# Side-chain swaps in a nanobody against a YlxR domain

The site on this YlxR domain-containing protein from Actinomycetes poses a mixed chemical problem. Its helices, strands and loops place nonpolar side chains close to acidic and basic ones, so a binder must cover greasy surface without stranding a charge. The binder here is a 125-residue nanobody.

Target sequence: MARRALPERTCVGCRKRAPASELLRIVAFGDGAGHFSLRPDAARRLPGRGANMHPDPACFAQAVRRRAFGRALRIAGIIDHGVLAEHVDAPTPTTGQPDRSRVASKVGRPT

Starting nanobody: EVQLVESGGGLVQPGGSLRLSCAASGFSIEYFSMAWFRQAPGKEREGVSGINDGGEYTYYADSVKGRFTISSDNAKNTVYLQMNSLRPEDTAVYYCARLVFFKASGVTDKDAPYWGKGTLVTVSS

Here is the predicted structure of the unmutated complex.
């Protein structure tokens, strides 16, 4: 039997289409009181509606700024981005602060 | 590296006010939920207040509701705790923490892998 190929999906950050294999699937985990945590679903096994996004900081930041996760996941309420932000190494502020990239700020670098 | 530096603690009389600050570095608070915890001498650490990464939603422990206000300033990457109508039972070391997940029902130290070193608040006549 032929296995179905993963179709193209739209990245909720940059809005470009890409094969699903290149995108991180994201689902919402709710507490039943209108609060949701965004969770990465790398294996594409978690139930429910998903959103897709390039697994990089720029697409994550764009999606947050545009409030794209709520629309893509069809959820209303409080959306907590912290778990996903850590997963994709969300951008850090650098303006007006000491240059942390030159001090042991590289500890815990994702690779 | 993630760092949290609390300030603004001190000695204050009952009924007085203090504002605590938590300067964050190594991450942007606009993407993470944040909380204040406190630990009085001989007591377990307890959640005091939390704020979600958008700053739109807050949690307060019943013991501080109406007296404490949490807020954030993304441009300064800083979280605040305004403490009014202080009581002797508010005496504690106050810690700023970054949460893994914001919960409307409360904040717990199991969801807070990063902590500051604390700032002491003493409420005494």
């Amino acid at each position: 039997m032929a296995r179905r190929a993963l179709p193209e999906r739209t990245c909720v950050g940059c809005r470009k289409r890409a094969p699903a294999s290149e995108l991180l699937r994201i689902v919402a985990f709710g507490d039943g009181a209108g609060h949701f945590s965004l969770r990465p679903d790398a294996a594409r096994r978690l139930p429910g509606r998903g959103a897709n996004m390039h697994p990089d900081p720029a697409c994550f930041a764009q999606a947050v700024r545009r409030r794209a996760f709520g629309r893509a996941l069809r959820i209303a309420g409080i959306i907590d981005h912290g778990v996903l932000a850590e997963h994709v190494d969300a951008p850090t502020p650098t303006t007006g602060q000491p240059d942390r990239s030159r001090v042991a700020s590289k500890v815990g670098r994702p690779t | 590296e993630v760092q949290l530096v609390e300030s603004g603690g001190g000695l204050v009389q009952p009924g007085g006010s203090l504002r605590l600050s938590c300067a964050a570095s190594g991450f942007s608070i606009e993407y993470f939920s944040m909380a204040w915890f406190r630990q009085a001498p001989g007591k377990e650490r307890e959640g005091v207040s939390g704020i979600n990464d958008g700053g739109e939603y807050t949690y307060y422990a019943d013991s501080v509701k109406g007296r404490f206000t949490i807020s954030s300033d993304n441009a300064k990457n800083t979280v605040y705790l305004q403490m009014n109508s202080l009581r002797p039972e508010d005496t504690a070391v106050y810690y700023c923490a970054r949460l893994v997940f914001f919960k409307a029902s409360g904040v717990t130290d199991k969801d807070a892998p990063y902590w500051g070193k604390g700032t002491l608040v003493t409420v005494s006549s």

All structures and all changes in binding come from prediction, not experiment. Each round applies its swaps to the best design so far and is judged against it. Numbering runs sequentially along each chain rather than by an antibody scheme.

## Round 1: tyrosine 57 to phenylalanine

The binder's Tyr57, in CDR2, rests against target Ile78, and this swap removes its hydroxyl. The variant comes out behind in the prediction and has no reliable pose. The hydroxyl makes no evident hydrogen bond to the target, so the contacts leave the loss unexplained.

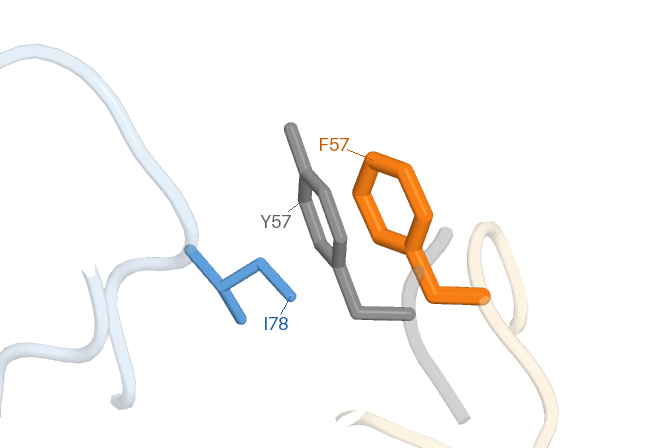
Tyrosine 57 to phenylalanine beside Ile78, with the old side chain in gray, the new one in orange and target residues in blue. Here and below, any dashes link polar atoms that lie close in one sampled model; the text follows the consensus of the predictions, so the two can differ.

## Round 2: aspartate 53 to serine

Asp53 of CDR2 hydrogen-bonds to the side chain and backbone of target His81, but lies near the like charge of target Asp80. With serine, predicted affinity decreases. The model cannot place this variant with confidence; serine may be too small to fill the position.

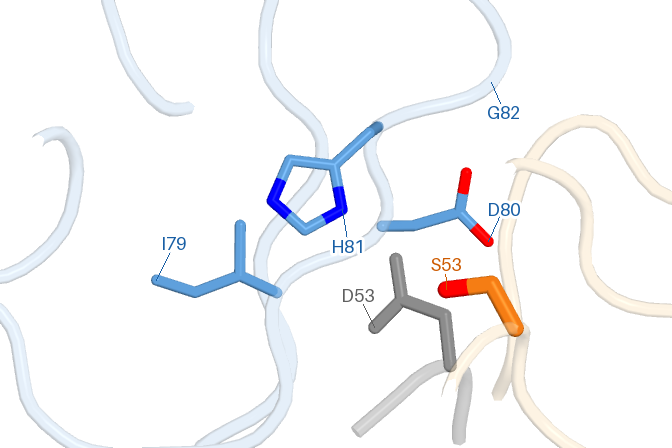
Aspartate 53 to serine, with target Asp80 and His81.

## Round 3: tyrosine 31 to glutamate

In CDR1, Tyr31 lies against target Phe60, Val64 and Ala90, while its backbone hydrogen-bonds to that of target Gly82. Glutamate is predicted to be severely damaging. No dependable pose emerges, plausibly because a carboxylate is costly to bury in this nonpolar patch.

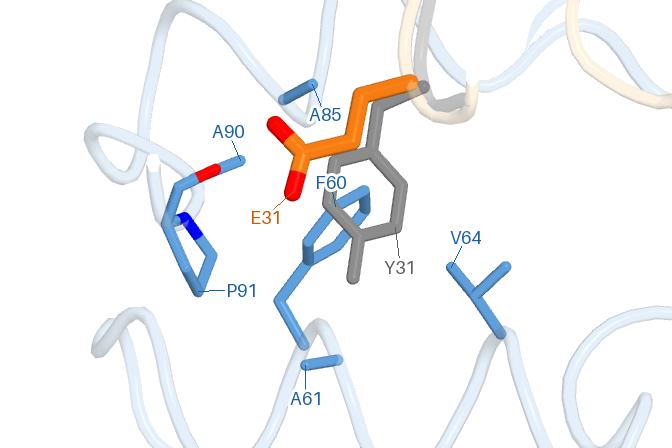
Tyrosine 31 to glutamate, overlaid on the earlier pose near target Phe60, Val64 and Ala90.

## Round 4: serine 28 to valine

Ser28, also in CDR1, touches target Pro93. The valine variant is far inferior by the score, and its placement is uncertain. Branching next to the backbone might disturb the loop, though the contacts offer no explanation.

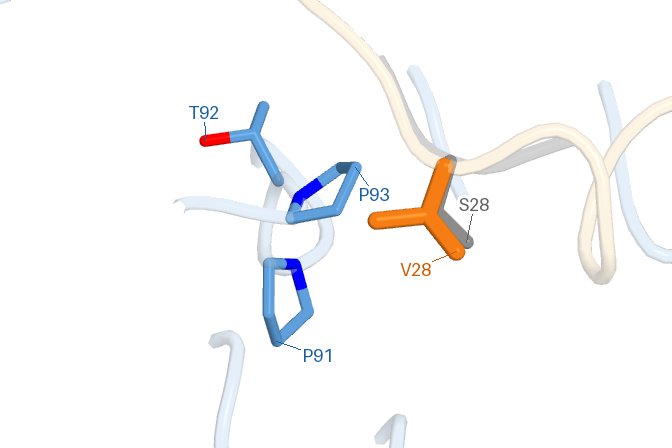
Serine 28 to valine, overlaid on the earlier pose beside target Pro93.

## Round 5: phenylalanine 32 to tyrosine and phenylalanine 101 to aspartate

Phe32 of CDR1 covers target Gly82, Ala85 and Glu86, and Phe101 of CDR3 meets target Ser37 and Asp80. Together the swaps come out behind in the prediction, with no trustworthy pose. A new carboxylate near target Asp80 could be repelled, but the effects of the swaps cannot be separated.

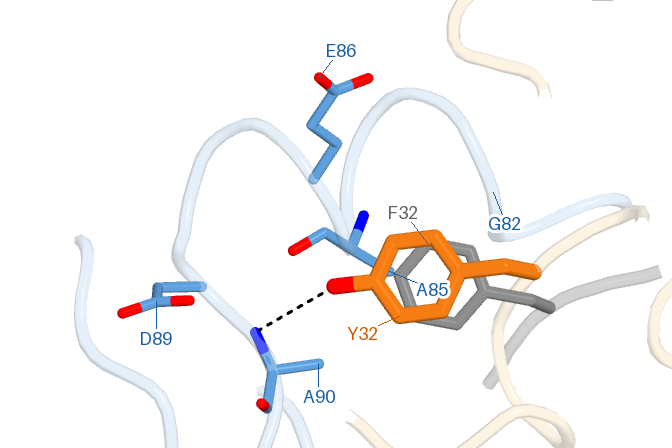
Phenylalanine 32 to tyrosine, with target Gly82, Ala85 and Glu86.

## Round 6: glutamate 56 to leucine and phenylalanine 101 to glycine

Glu56 of CDR2 only grazes target Arg67, whereas Phe101 sits against target Ser37 and Asp80. Predicted affinity decreases sharply, and the pose is unresolved. Glycine removes the ring and may loosen CDR3, while leucine removes a charge complementary to the arginine; either could contribute.

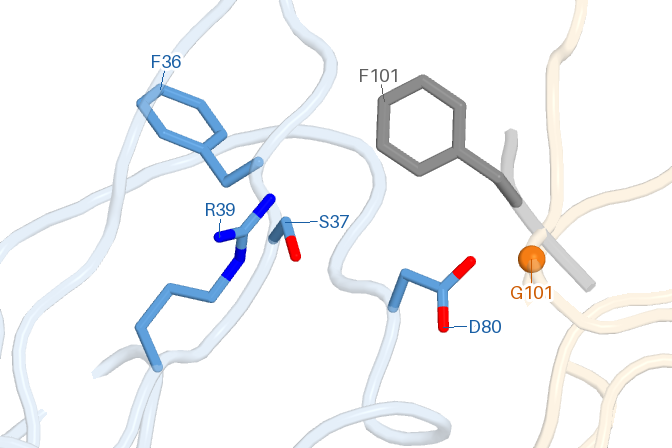
Phenylalanine 101 to glycine, with target Ser37 and Asp80.

## Round 7: tyrosine 31 to phenylalanine

This swap takes the hydroxyl off the binder ring that contacts target Phe60, Val64 and Ala90. It is predicted to be advantageous and is carried forward. In a shifted pose, Phe31 also reaches target Ala61 and Pro91, and binder Glu30 gains a salt bridge with target Arg65. A wholly nonpolar ring probably settles more easily into this hydrophobic patch.

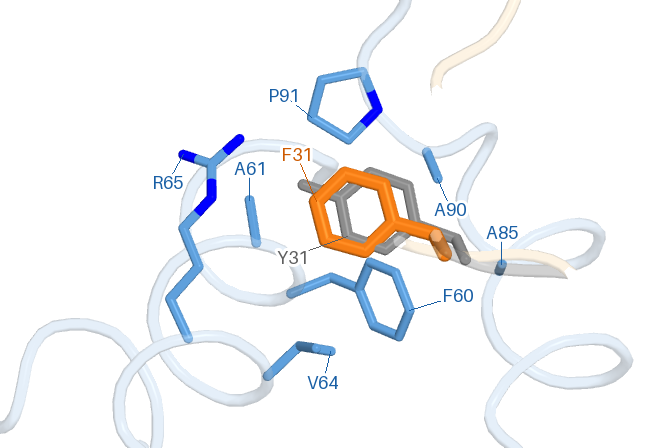
Tyrosine 31 to phenylalanine among target Phe60, Ala61, Val64, Ala90 and Pro91.

## Round 8: tyrosine 57 to tryptophan

Tyr57, still against target Ile78, now receives a larger ring system. The variant comes out far ahead in the prediction and becomes the best design so far. Trp57 stays on Ile78, but the pose moves: binder Asn52 joins it there, and binder Phe101 gains target Asp31 and Phe36. The broad indole may seat the nanobody better, and, unlike phenylalanine, it retains a polar group.

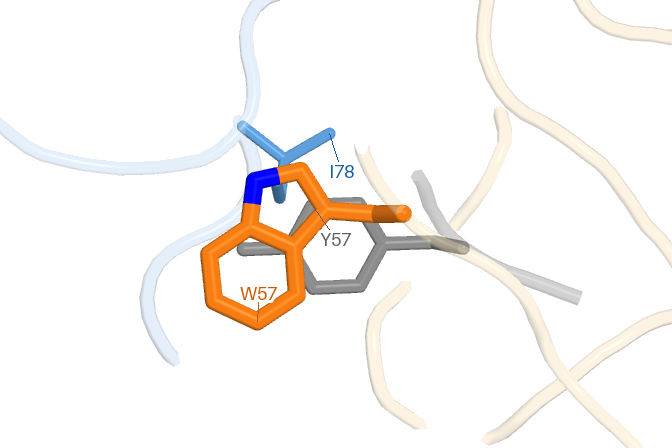
Tyrosine 57 to tryptophan beside target Ile78.

## Round 9: phenylalanine 102 to leucine and proline 113 to asparagine

Both positions are in CDR3. Phe102 makes backbone hydrogen bonds with target His35 and Asp80, and Pro113 has no stable contact. Predicted affinity increases, and both swaps are kept. Leu102 preserves those bonds, Asn113 brushes target Glu86, and binder Lys103 now meets target Asp31. The loop may have adjusted favorably, but neither swap can be credited alone.

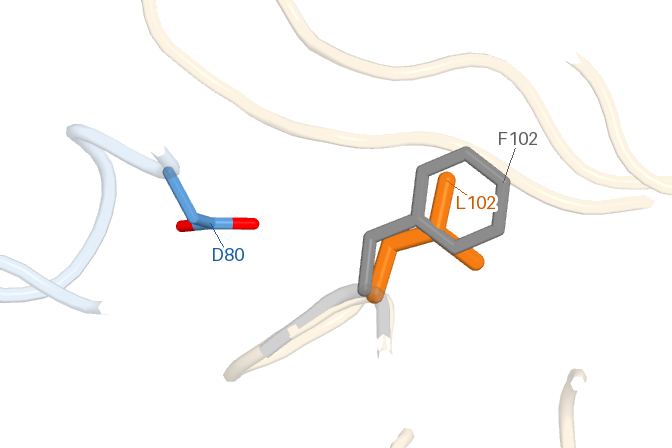
Phenylalanine 102 to leucine near target Asp80.

## Round 10: serine 33 to tyrosine

The binder's Ser33, in CDR1, hydrogen-bonds to target Asp80. Tyrosine is predicted to be highly damaging, and no credible pose results. Its hydroxyl sits much farther from the backbone, so the swap likely breaks the bond and crowds the interface.

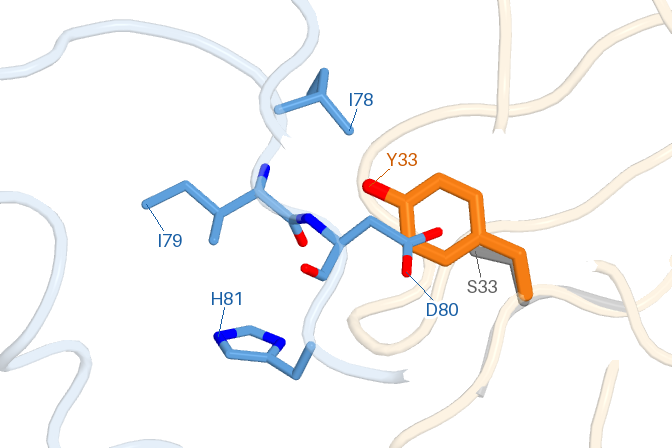
Serine 33 to tyrosine, overlaid on the earlier pose near target Asp80 and His81.

## Round 11: serine 28 to glutamate

Ser28 still touches target Pro93. Glutamate leaves predicted affinity about unchanged and is not adopted. The pose shifts and Glu28 skims target Arg102, while binder Phe31 loses target Ala90 and Pro91, and framework Asn77 loses Pro93. The position may accept a flexible polar side chain more readily than branched valine, although valine was tried in an earlier design.

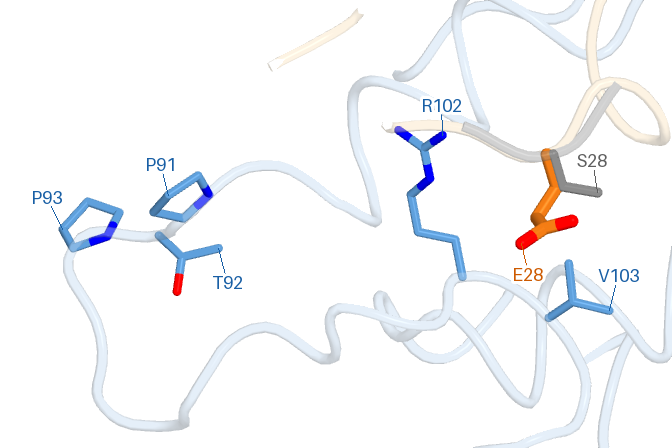
Serine 28 to glutamate, with target Pro93 and Arg102.

## Round 12: aspartate 53 to leucine

Asp53 retains its hydrogen bonds to target His81 and its uneasy proximity to target Asp80. Leucine is predicted to be tolerated, without displacing the best design so far. Leu53 makes no lasting contact, but in the altered pose binder Asn52 hydrogen-bonds to the backbone of target Ile79. This bond and relief from repulsion may offset the loss. Serine also removed the charge, so size or the intervening swaps may account for the difference.

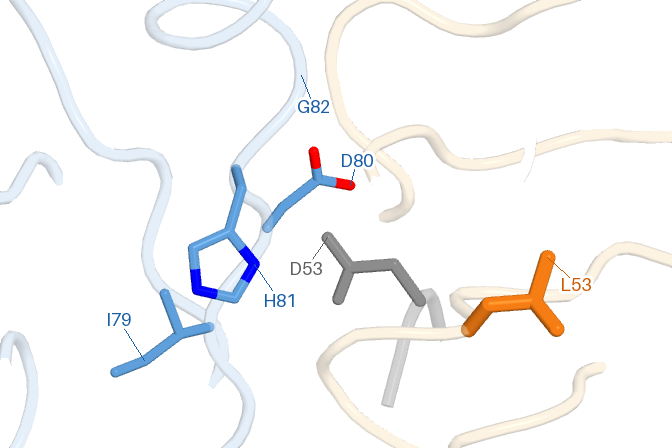
Aspartate 53 to leucine, with target Ile79, Asp80 and His81.

## Round 13: phenylalanine 101 to leucine

By now the binder's Phe101 spans target Asp31, His35, Phe36, Ser37 and Asp80. The leucine variant is inferior by the score. Leu101 reaches only Asp80, and binder Lys103 and Ala104 both lose hold of target Asp31. The flat ring appears to cover the strand surface and brace CDR3 in a way that leucine cannot.

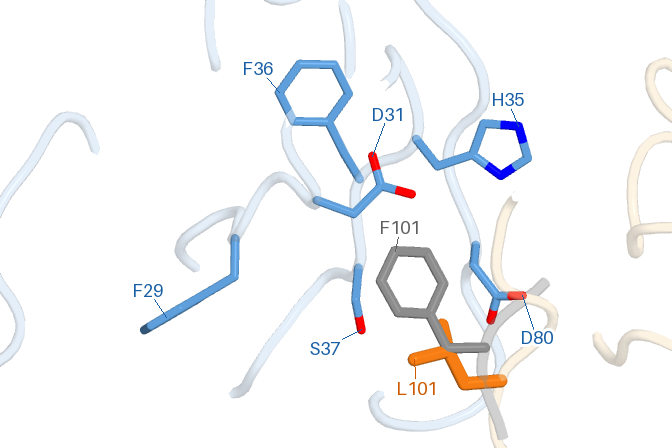
Phenylalanine 101 to leucine, with target Asp31, His35, Phe36, Ser37 and Asp80.

## Round 14: phenylalanine 31 to leucine and asparagine 52 to aspartate

Phe31 occupies the target's nonpolar patch from Phe60 to Pro91, and Asn52 of CDR2 leans on target Ile78. The pair falls far behind in the prediction. In the shifted pose, Leu31 keeps only Phe60 and Val64, Asp52 stays on Ile78, and binder Asn77 leaves target Pro93, although binder Asn113 gains a hydrogen bond to target Glu86. Reduced coverage and a charge against isoleucine are both plausible causes.

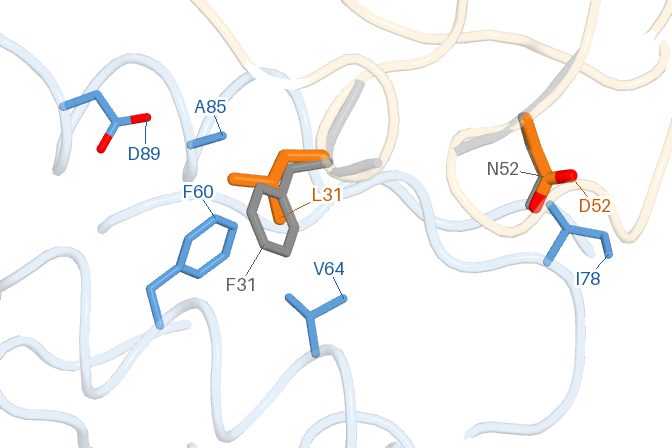
Phenylalanine 31 to leucine and asparagine 52 to aspartate near target Phe60, Val64 and Ile78, with the old binder overlaid on the new pose.

## Round 15: phenylalanine 32 to arginine and phenylalanine 101 to leucine

Phe32 lies on the target helix at Gly82, Ala85 and Glu86, and Phe101 lies across the strand around target Phe36. Predicted affinity decreases. Arg32 forms salt bridges with target Glu86 and Asp89, and binder Val100 engages target Val83 as the pose changes. However, Leu101 again touches only target Asp80, binder Phe31 loses target Ala90 and Pro91, and binder Asn52 leaves target Ile78. Leu101 was already unfavorable alone, and the salt bridges apparently fail to compensate.

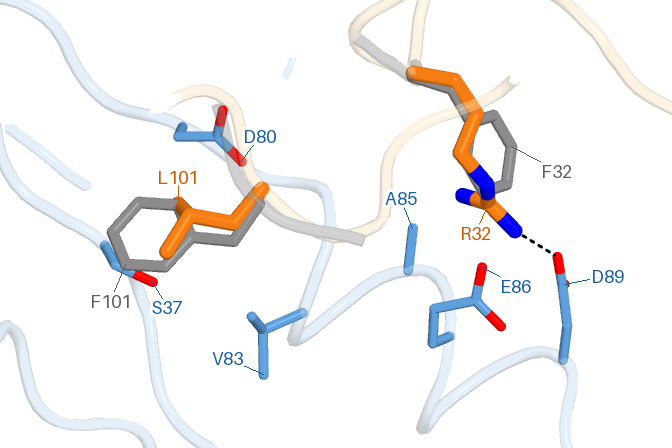
Phenylalanine 32 to arginine and phenylalanine 101 to leucine near target Asp80, Glu86 and Asp89, with the old binder overlaid on the new pose.

## Round 16: valine 100 to alanine

Val100 of CDR3 makes only glancing contact with target Asp80 and Val83. Alanine comes out level in the prediction and is not retained. It keeps the same faint contacts, though binder Asp53 loses its bond to the backbone of target His81. Valine's extra methyl groups seem to add little.

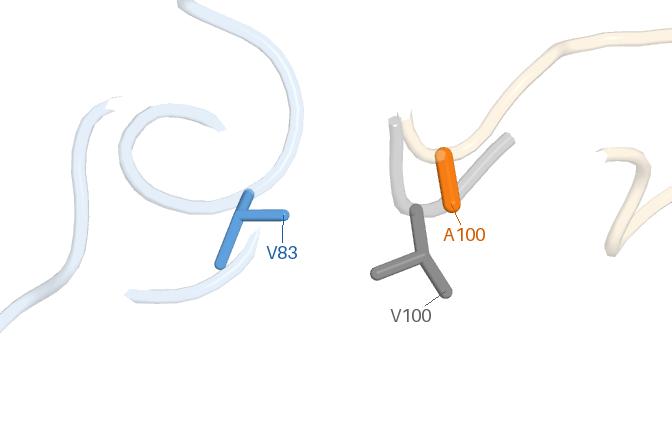
Valine 100 to alanine beside target Val83.

## Round 17: tyrosine 114 to asparagine

Tyr114, at the end of CDR3, scarcely reaches target Glu86. The variant is equivalent by the score, so tyrosine stays. Asn114 has no persistent contact, which suggests that this position is peripheral.

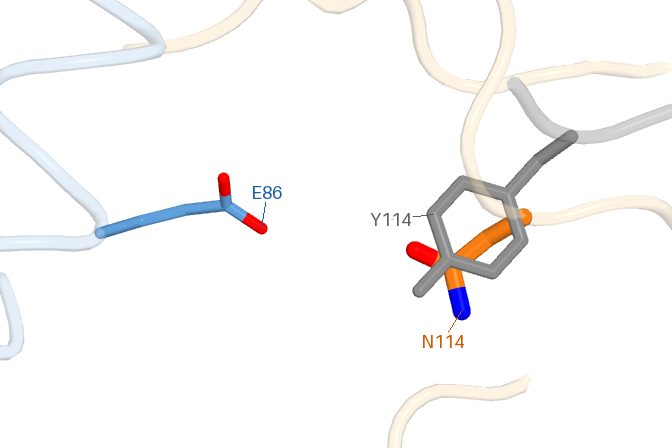
Tyrosine 114 to asparagine near target Glu86.

## Round 18: asparagine 52 to serine

The binder's Asn52 rests on target Ile78. Predicted affinity hardly moves with serine, and the swap is set aside. Ser52 has only a light contact with Ile78, perhaps costing little because binder Trp57 already covers that residue.

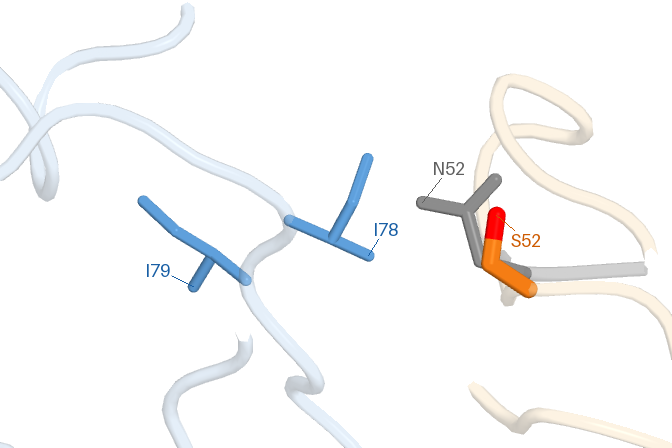
Asparagine 52 to serine, with target Ile78 and Ile79.

## Round 19: asparagine 113 to aspartate

The binder's Asn113 just brushes target Glu86. Aspartate is predicted to be neutral and is not kept. The pose shifts and Asp113 has no regular contact, so its charge probably stays clear of the glutamate.

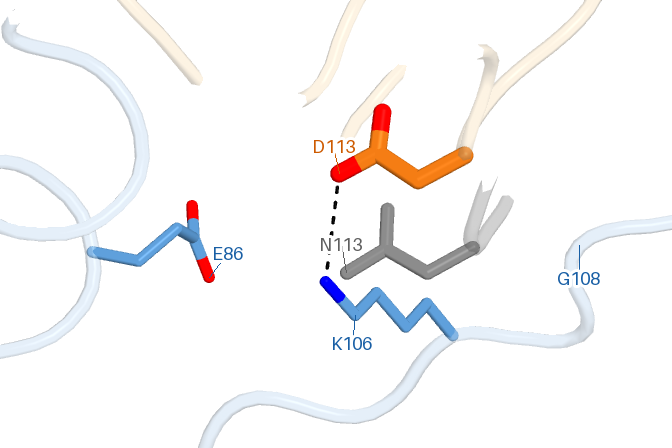
Asparagine 113 to aspartate, with target Glu86, Lys106 and Gly108.

## The final design

The best design overall comes from round 9. It combines tyrosine 31 to phenylalanine, tyrosine 57 to tryptophan, phenylalanine 102 to leucine and proline 113 to asparagine. It is far ahead of the start in the prediction, and its interface is modelled with confidence.

Final nanobody: EVQLVESGGGLVQPGGSLRLSCAASGFSIEFFSMAWFRQAPGKEREGVSGINDGGEWTYYADSVKGRFTISSDNAKNTVYLQMNSLRPEDTAVYYCARLVFLKASGVTDKDANYWGKGTLVTVSS

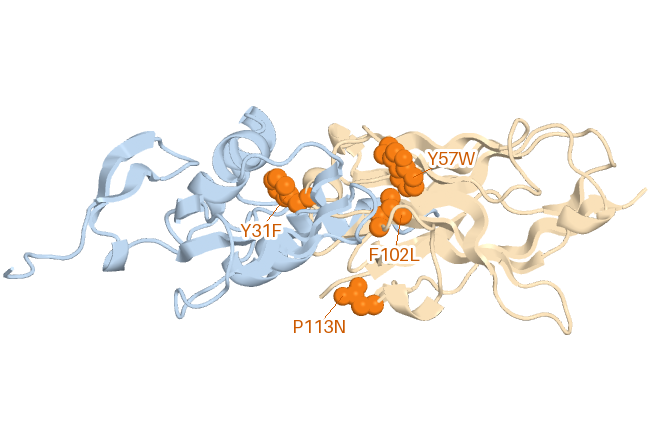
The final complex, with the target in pale blue, the binder in pale orange and the side chains that differ from the start as orange spheres.

## What this target wants from a binder

The predictions favor well-placed aromatic rings: phenylalanine at binder position 31 for the patch around target Phe60 and Val64, tryptophan at 57 against target Ile78 and His35, and phenylalanine at 101 across the strand around target Phe36. Binder Phe32 covers the helix near target Ala85, although it is never varied alone.

The favored design keeps a small hydrogen-bond donor, Ser33, facing target Asp80, and the backbone of binder Leu102 and Ala104 bonds to the target around His35. Binder Glu30, Glu56 and Arg98 form salt bridges with target Arg65, Arg67 and Glu86, respectively, though their individual value is untested. Binder positions 52, 53, 100, 113 and 114 each tolerate a swap without predicted gain.

The predictions disfavor glutamate at binder position 31, a bulky ring at 33, valine at 28, serine at 53, phenylalanine at 57 and loss of the ring at 101. They also caution against giving up broad aromatic packing in exchange for new salt bridges.